Designing a minibinder for a bacterial DUF6883 domain-containing protein

How does a small helical protein grip a surface crowded with positive charge? This site on a bacterial DUF6883 domain-containing protein mixes lysines and arginines with aromatic rings and hydroxyl groups. Charges can be paired, but taking them out of water has a cost, so each binder position must balance electrostatics, hydrogen bonding and nonpolar contact.

Target sequence: MRLPNGENAIVDIRKLTEYCLNFDDLRGRHKARVFASALGITVANAAEFREQLLHVAATTESAVVGESDAFGQRYVIDFSWTTAEGTAPIRSTWIVLTDEENPRLTSCYVLKRRQDA

Starting binder: NKNLKIEEFAKRFKSFKENFLSNREGVGELFKKLLEDVRKNPELFEEFEKLMKEFLESISEDEEEDEEFYELVDQYDEMLDYLNQQ

Predicted complex (target, then binder):
Amino acid sequence: MRLPNGENAIVDIRKLTEYCLNFDDLRGRHKARVFASALGITVANAAEFREQLLHVAATTESAVVGESDAFGQRYVIDFSWTTAEGTAPIRSTWIVLTDEENPRLTSCYVLKRRQDA
Amino acid sequence: NKNLKIEEFAKRFKSFKENFLSNREGVGELFKKLLEDVRKNPELFEEFEKLMKEFLESISEDEEEDEEFYELVDQYDEMLDYLNQQ
């Protein structure tokens, strides 16, 4: 499906620089390490990656409806991205908060290679 | 009573942590309930942050790149985002 209001999606750069790509953050450092090694994505090129995430949110037809709760309705968009370092699948997660209409990026990380079920 | 709520919260967090480090049955549901409690009861936030830091420091960096852990820390980050918007 398309991401609802995906053309108006919000990616706060601090979600990338302070969490998903932050080598010093206890929550996000594992994600950051994989982004750097698999794709060469770091804080240094976070603005470019933010634009890619916004593009994916606006154009995807493969969004999957996630859980809904008091925070809002969640969605998952998996996409492949190629950089000079390599090609890897990325999972991006989004929420439309209960009082809002536009999806916000909640997280992103490089998916592990296919592993057994 | 706020002190009793903090102590009861800490016991539930300890149970979550023990389950995560052992068999991981139902840990996602346990963690969601802990986050809901903190969201509804801001006085729990300082204790939660302390316990969460201790938990994250106990996790092996090289062997803890699984999607269950990623989903858990994502839920935590979502709560922080929500609180910072207030």

Nothing here is measured in the laboratory: structures and effects on binding alike are computed predictions. All mutations are in the binder, and each variant is built on and compared with the best design so far.

Q: What does E61D/E67L/D74E do, changing a loop residue and two in helix 4?

A: It is predicted to weaken binding and is dropped. Binder residue 61 moves its salt bridge from target R33 to R29, and residue 67 stays at the margin. Residue 74 loses its hydrogen bonds to target Y19 and S107 and its salt bridge to K31. Those losses look costly, but this variant cannot separate the mutations.

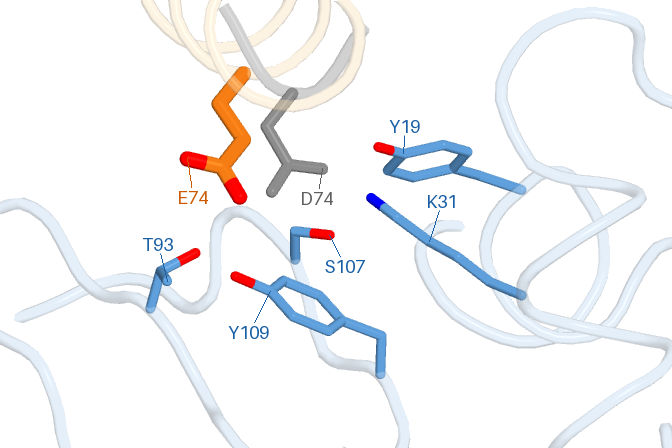
D74E near target Y19, K31 and S107, with the old side chain gray, the new one orange and target residues blue. The close-ups each come from a single predicted structure, whose polar contacts are dashed; a bond that most other predictions lack is treated as absent in the text.

Q: How does histidine fare at that helix 4 position, in D74H?

A: It scores far below the starting design. The variant cannot be placed reliably on the target, so its contacts are unknown. A bulky, mostly neutral ring is presumably a poor substitute for a carboxylate beside target K31.

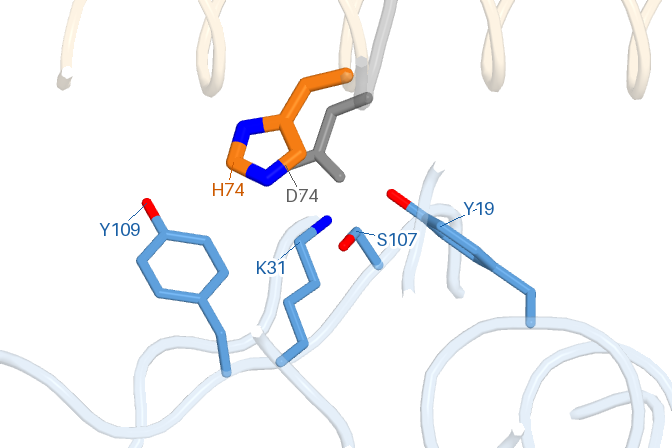
D74H with target Y19, K31, S107 and Y109.

Q: And D74E alone, which keeps the charge and adds a methylene?

A: Affinity is expected to fall, so the starting design stays. The glutamate still rests against target S107, but the hydrogen bonds to Y19 and S107 and the salt bridge to K31 are gone. This polar cluster seems to need aspartate's length as well as its charge.

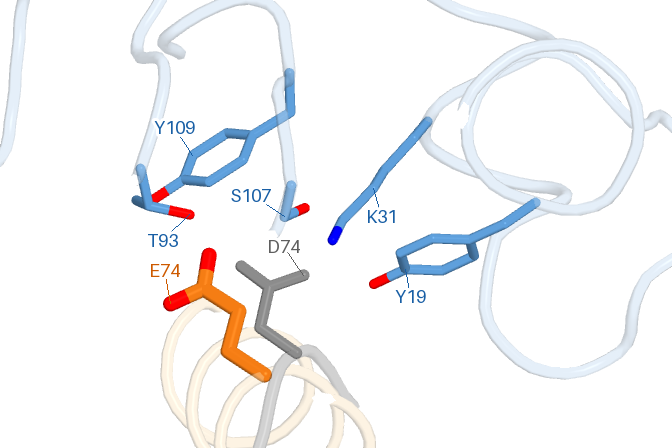
D74E with target Y19, K31, T93 and S107.

Q: What happens with L56I, which moves a side-chain branch in helix 3?

A: Predicted binding is about the same, and leucine stays. Either isomer lies against target L26, suggesting that this contact tolerates a change of shape.

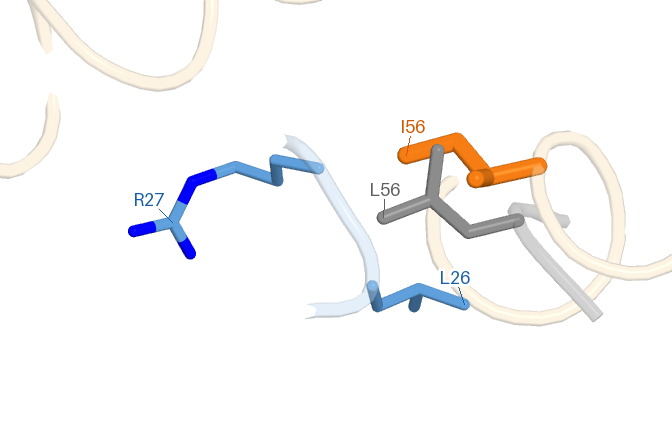
L56I beside target L26 and R27.

Q: What about E65G/Y70M/Y76R, spanning the loop and helix 4?

A: It is predicted to weaken binding greatly, and no trustworthy arrangement of the complex emerges. Beforehand, binder E65 touches target H30, binder Y70 nestles among target H30, K31 and Y109, and binder Y76 leans on target R27. Lost aromatic packing, a looser loop or charge repulsion could each contribute.

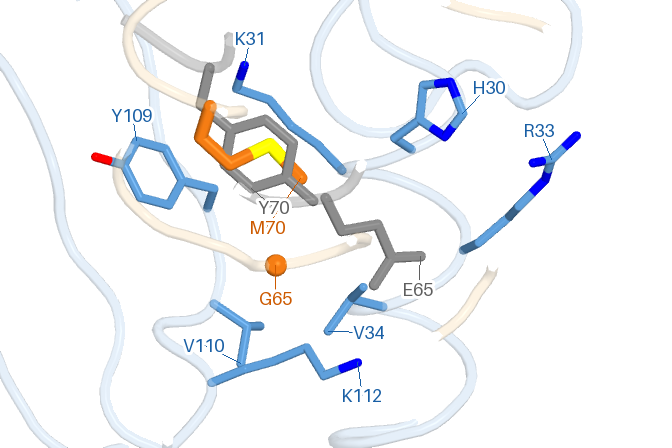
Y70M and E65G near target H30, K31 and Y109.

Q: What comes of trading an acid for a small hydrophobe in helix 4, with D77V?

A: It scores far above the starting design and becomes the best design so far. The aspartate forms salt bridges with target K15 and R27 and touches Y19. Valine gives up the bridges and packs against Y19 and R27, while binder V73 also gains contact with target Y19. Covering the ring and the arginine's hydrocarbon stem probably pays better than stripping water from a carboxylate.

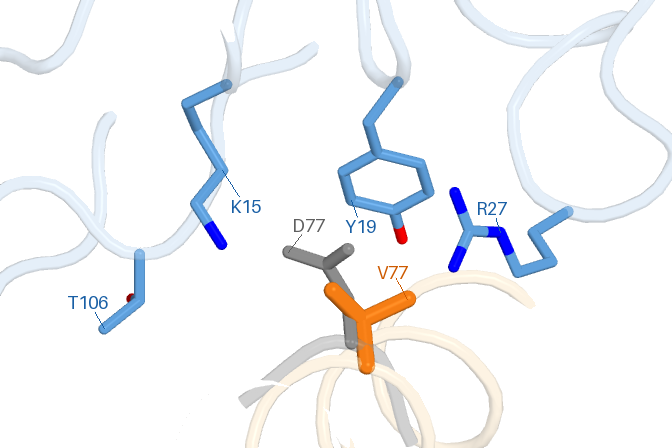
D77V among target K15, Y19, R27 and T106.

Q: With V77 in place, what does S60D do in the loop?

A: It scores about level and is not kept. Both residues hydrogen-bond to target H30 through a backbone contact, which may explain why the side chain matters little.

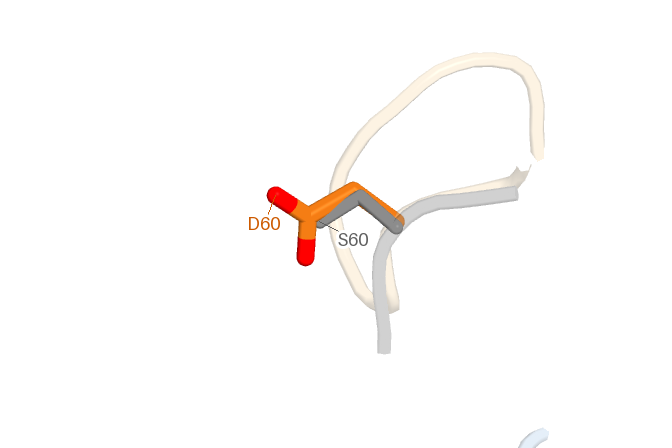
S60D, with no target residue near enough to draw.

Q: How does E71S in helix 4 compare?

A: It is expected to reduce affinity. Binder E71 pairs with target R91, whereas the short, neutral serine finds no lasting partner. This salt bridge appears worth having, and glutamate stays.

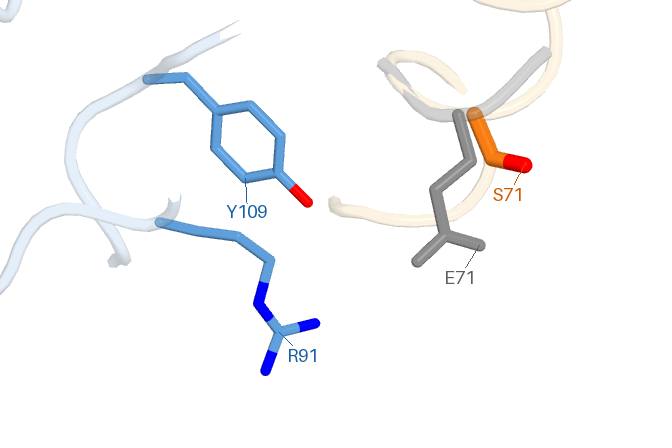
E71S near target R91 and Y109.

Q: What if helix 4 gains a positive charge through Q75R?

A: Predicted affinity hardly moves, so glutamine stays. It has no stable target contact, while arginine forms a salt bridge with target E67 and presses against target R74. Attraction to one may be cancelled by repulsion from the other.

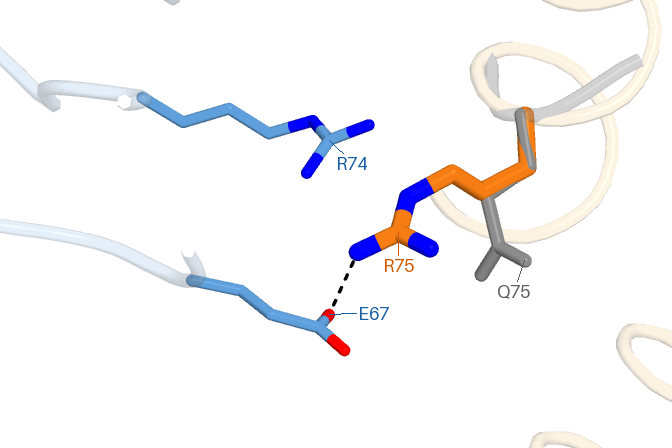
Q75R with target E67 and R74.

Q: What follows from L56A/E65W/E67D, across helix 3, the loop and helix 4?

A: The variant scores far below the best design so far. The tryptophan contacts target R27 and hydrogen-bonds to H30, but the alanine loses R27 and only grazes L26. Binder residue 67 also loses its salt bridge to target R91. The new contacts apparently fail to compensate, though no single mutation can be blamed.

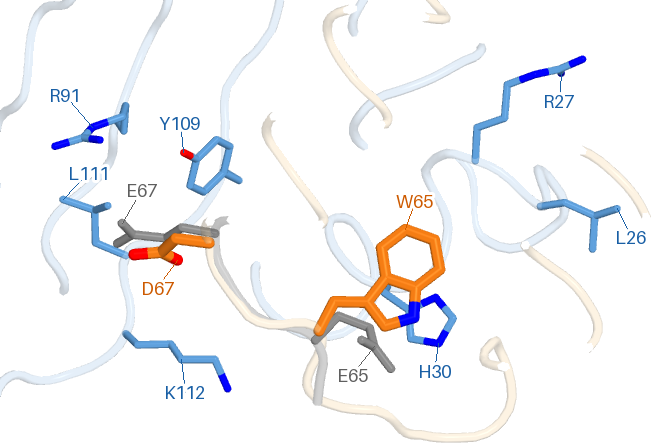
E67D and E65W near target R27, H30, R91 and Y109.

Q: What does a large ring in helix 3 do, in K53W?

A: Weaker binding is predicted, and lysine stays. Tryptophan settles against target L26, which lysine only brushes, while binder E78 loses contact with target T106. That loss also occurs in neutral variants, so the contacts do not explain the result.

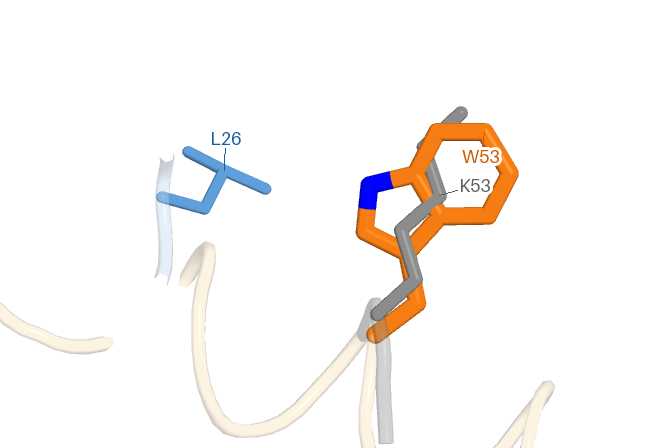
K53W beside target L26.

Q: And removing a loop charge with E63S?

A: The prediction is essentially unchanged, and the mutation is left behind. Either residue only skims target H30. Nearby contacts rearrange, with binder E67 exchanging its salt bridge to target R91 for a hydrogen bond to the backbone of target K112.

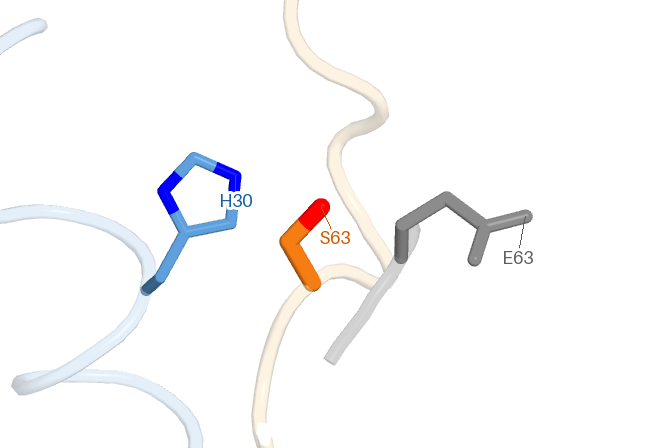
E63S beside target H30.

Q: How does E67D in helix 4 fare by itself?

A: It scores below the best design so far and is dropped. The shorter acid leaves target R91 and Y109 for L111 and K112, hydrogen-bonding to the K112 backbone. The lost salt bridge is a tempting explanation, but at most a partial one, since E63S loses it without penalty.

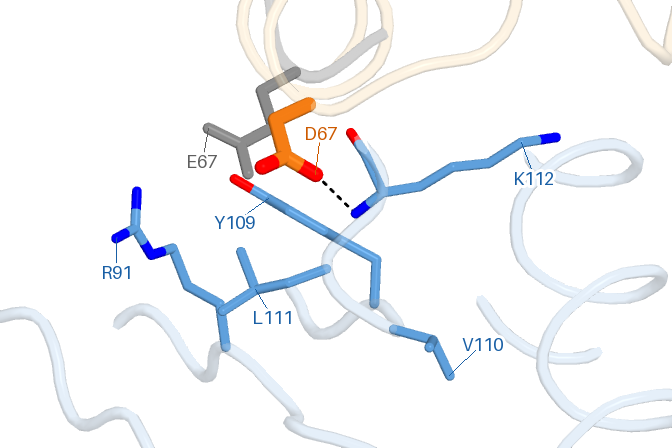
E67D with target R91, Y109, L111 and K112.

Q: What is the effect of I59Q/E65M/Q85I, all at loop positions?

A: It is predicted to strengthen binding and becomes the best design so far. Binder residue 59 keeps its backbone hydrogen bond with target R29, residue 65 still lies on target H30, and residue 85 loses a faint contact with target L97. Methionine may suit the histidine ring better than glutamate does, but the contacts change little and the credit belongs to the set.

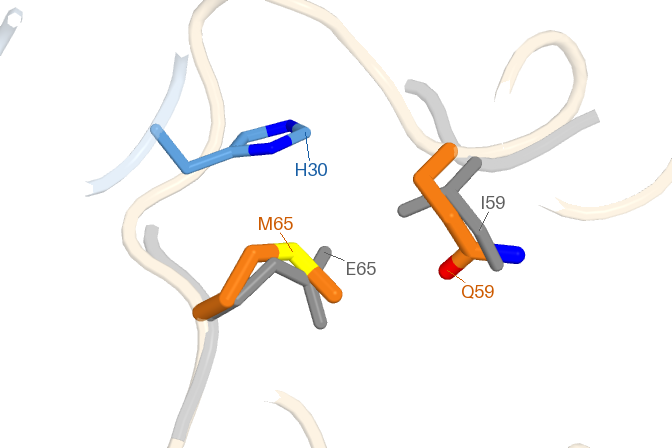
I59Q and E65M with target H30.

Q: On this new background, what does D74E do?

A: A large reduction in affinity is expected, so aspartate stays. Its hydrogen bonds to target Y19 and S107 and salt bridge to K31 give way to glancing contact with Y19 and S107. Binder R39 also parts from target F71. Again, the longer acid seems not to fit.

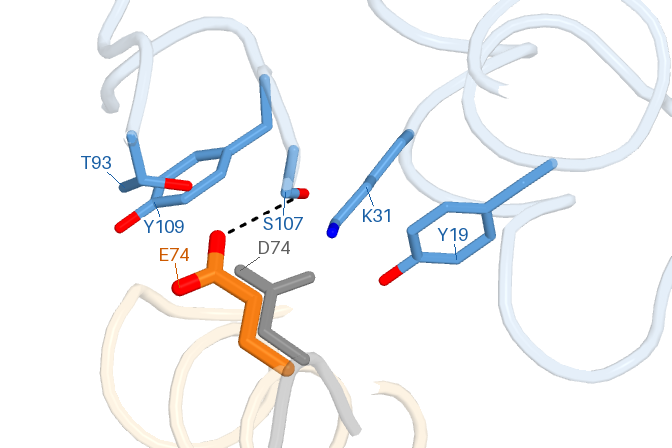
D74E amid target Y19, K31, S107 and Y109.

Q: What about E57R/E61K/E67D, reversing charges in helix 3 and the loop while shortening an acid in helix 4?

A: It scores on a par with the best design so far and is not adopted. Binder residue 57 still touches target L26. Residue 61 loses its salt bridge to target R29 but lies along R29 and R33, with a backbone hydrogen bond to R33. Residue 67 loosens its contact with target L111. Charge may matter little here, or opposing effects may cancel.

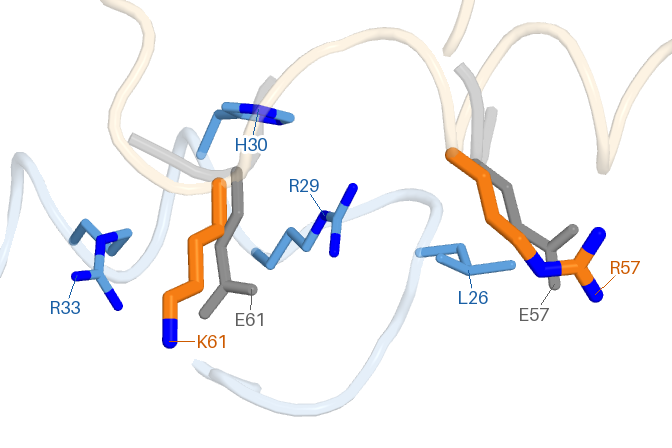
E61K and E57R near target L26, R29, H30 and R33.

Q: How does R39H in helix 2 fare?

A: No real change in binding is predicted, and arginine stays. It rests on target F71, which histidine scarcely reaches, so this contact probably contributes little.

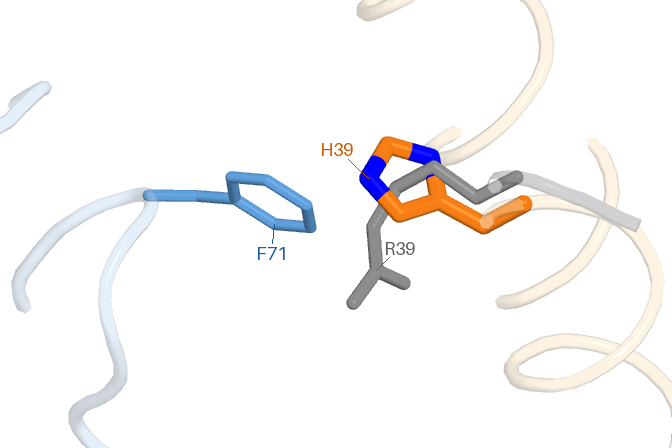
R39H beside target F71.

Q: What does E67P/E78D/Y82T do, all within helix 4?

A: It is expected to reduce affinity and is dropped. Proline loses the contact with target L111, while binder residues 78 and 82 keep their respective partners, target R74 and F71. Proline may disturb the helix, or the smaller side chains may engage less well, but these effects are not separated.

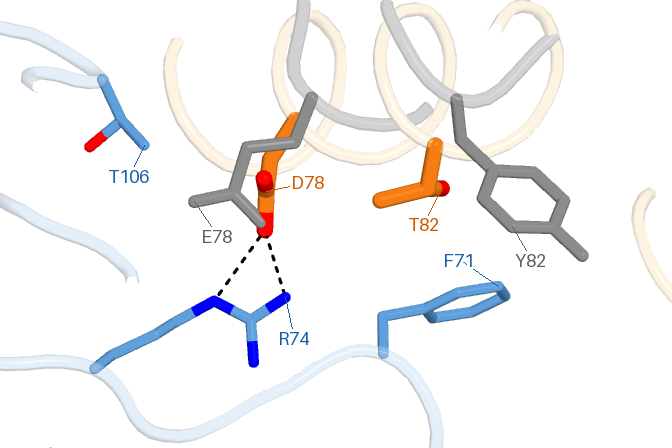
E78D and Y82T with target F71, R74 and T106.

The best design overall carries I59Q/E65M/D77V/Q85I. It scores far above the start, and its interface is predicted with confidence.

Final binder: NKNLKIEEFAKRFKSFKENFLSNREGVGELFKKLLEDVRKNPELFEEFEKLMKEFLESQSEDEEMDEEFYELVDQYVEMLDYLNIQ

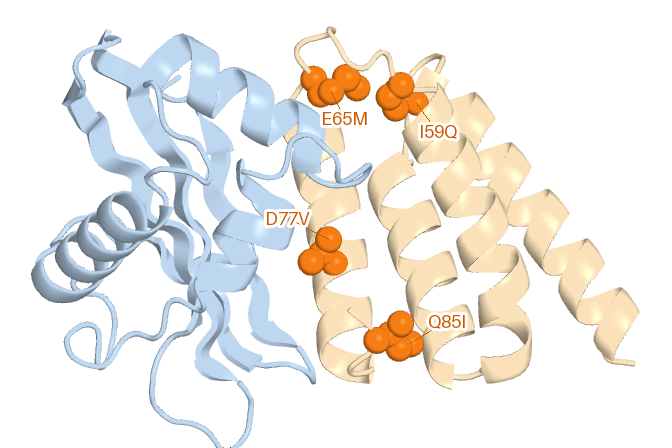
The whole final complex, with the target pale blue, the binder pale orange and side chains that differ from the start as orange spheres.

So what does this target want? The predictions favor an interface carried by binder helix 4, with aspartate at 74 to meet target Y19, K31 and S107, and a small hydrophobe, valine, at 77 against target Y19 and R27. They favor glutamate at 71 for target R91 and, depending on context, glutamate over aspartate at binder 67. Binder Y70, Y76 and Y82 supply aromatic packing, and binder E78 and D81 pair with target R74 and K15, although none of these is tested alone.

Outside that helix, the predictions favor Q59, M65 and I85 as a group, and accept leucine or isoleucine at 56 against target L26. They argue against glutamate or histidine at 74, serine at 71 and tryptophan at 53. Even on this basic surface, they favor an acid where its length fits its polar partners, and a nonpolar side chain where valine can cover a ring and an arginine stem.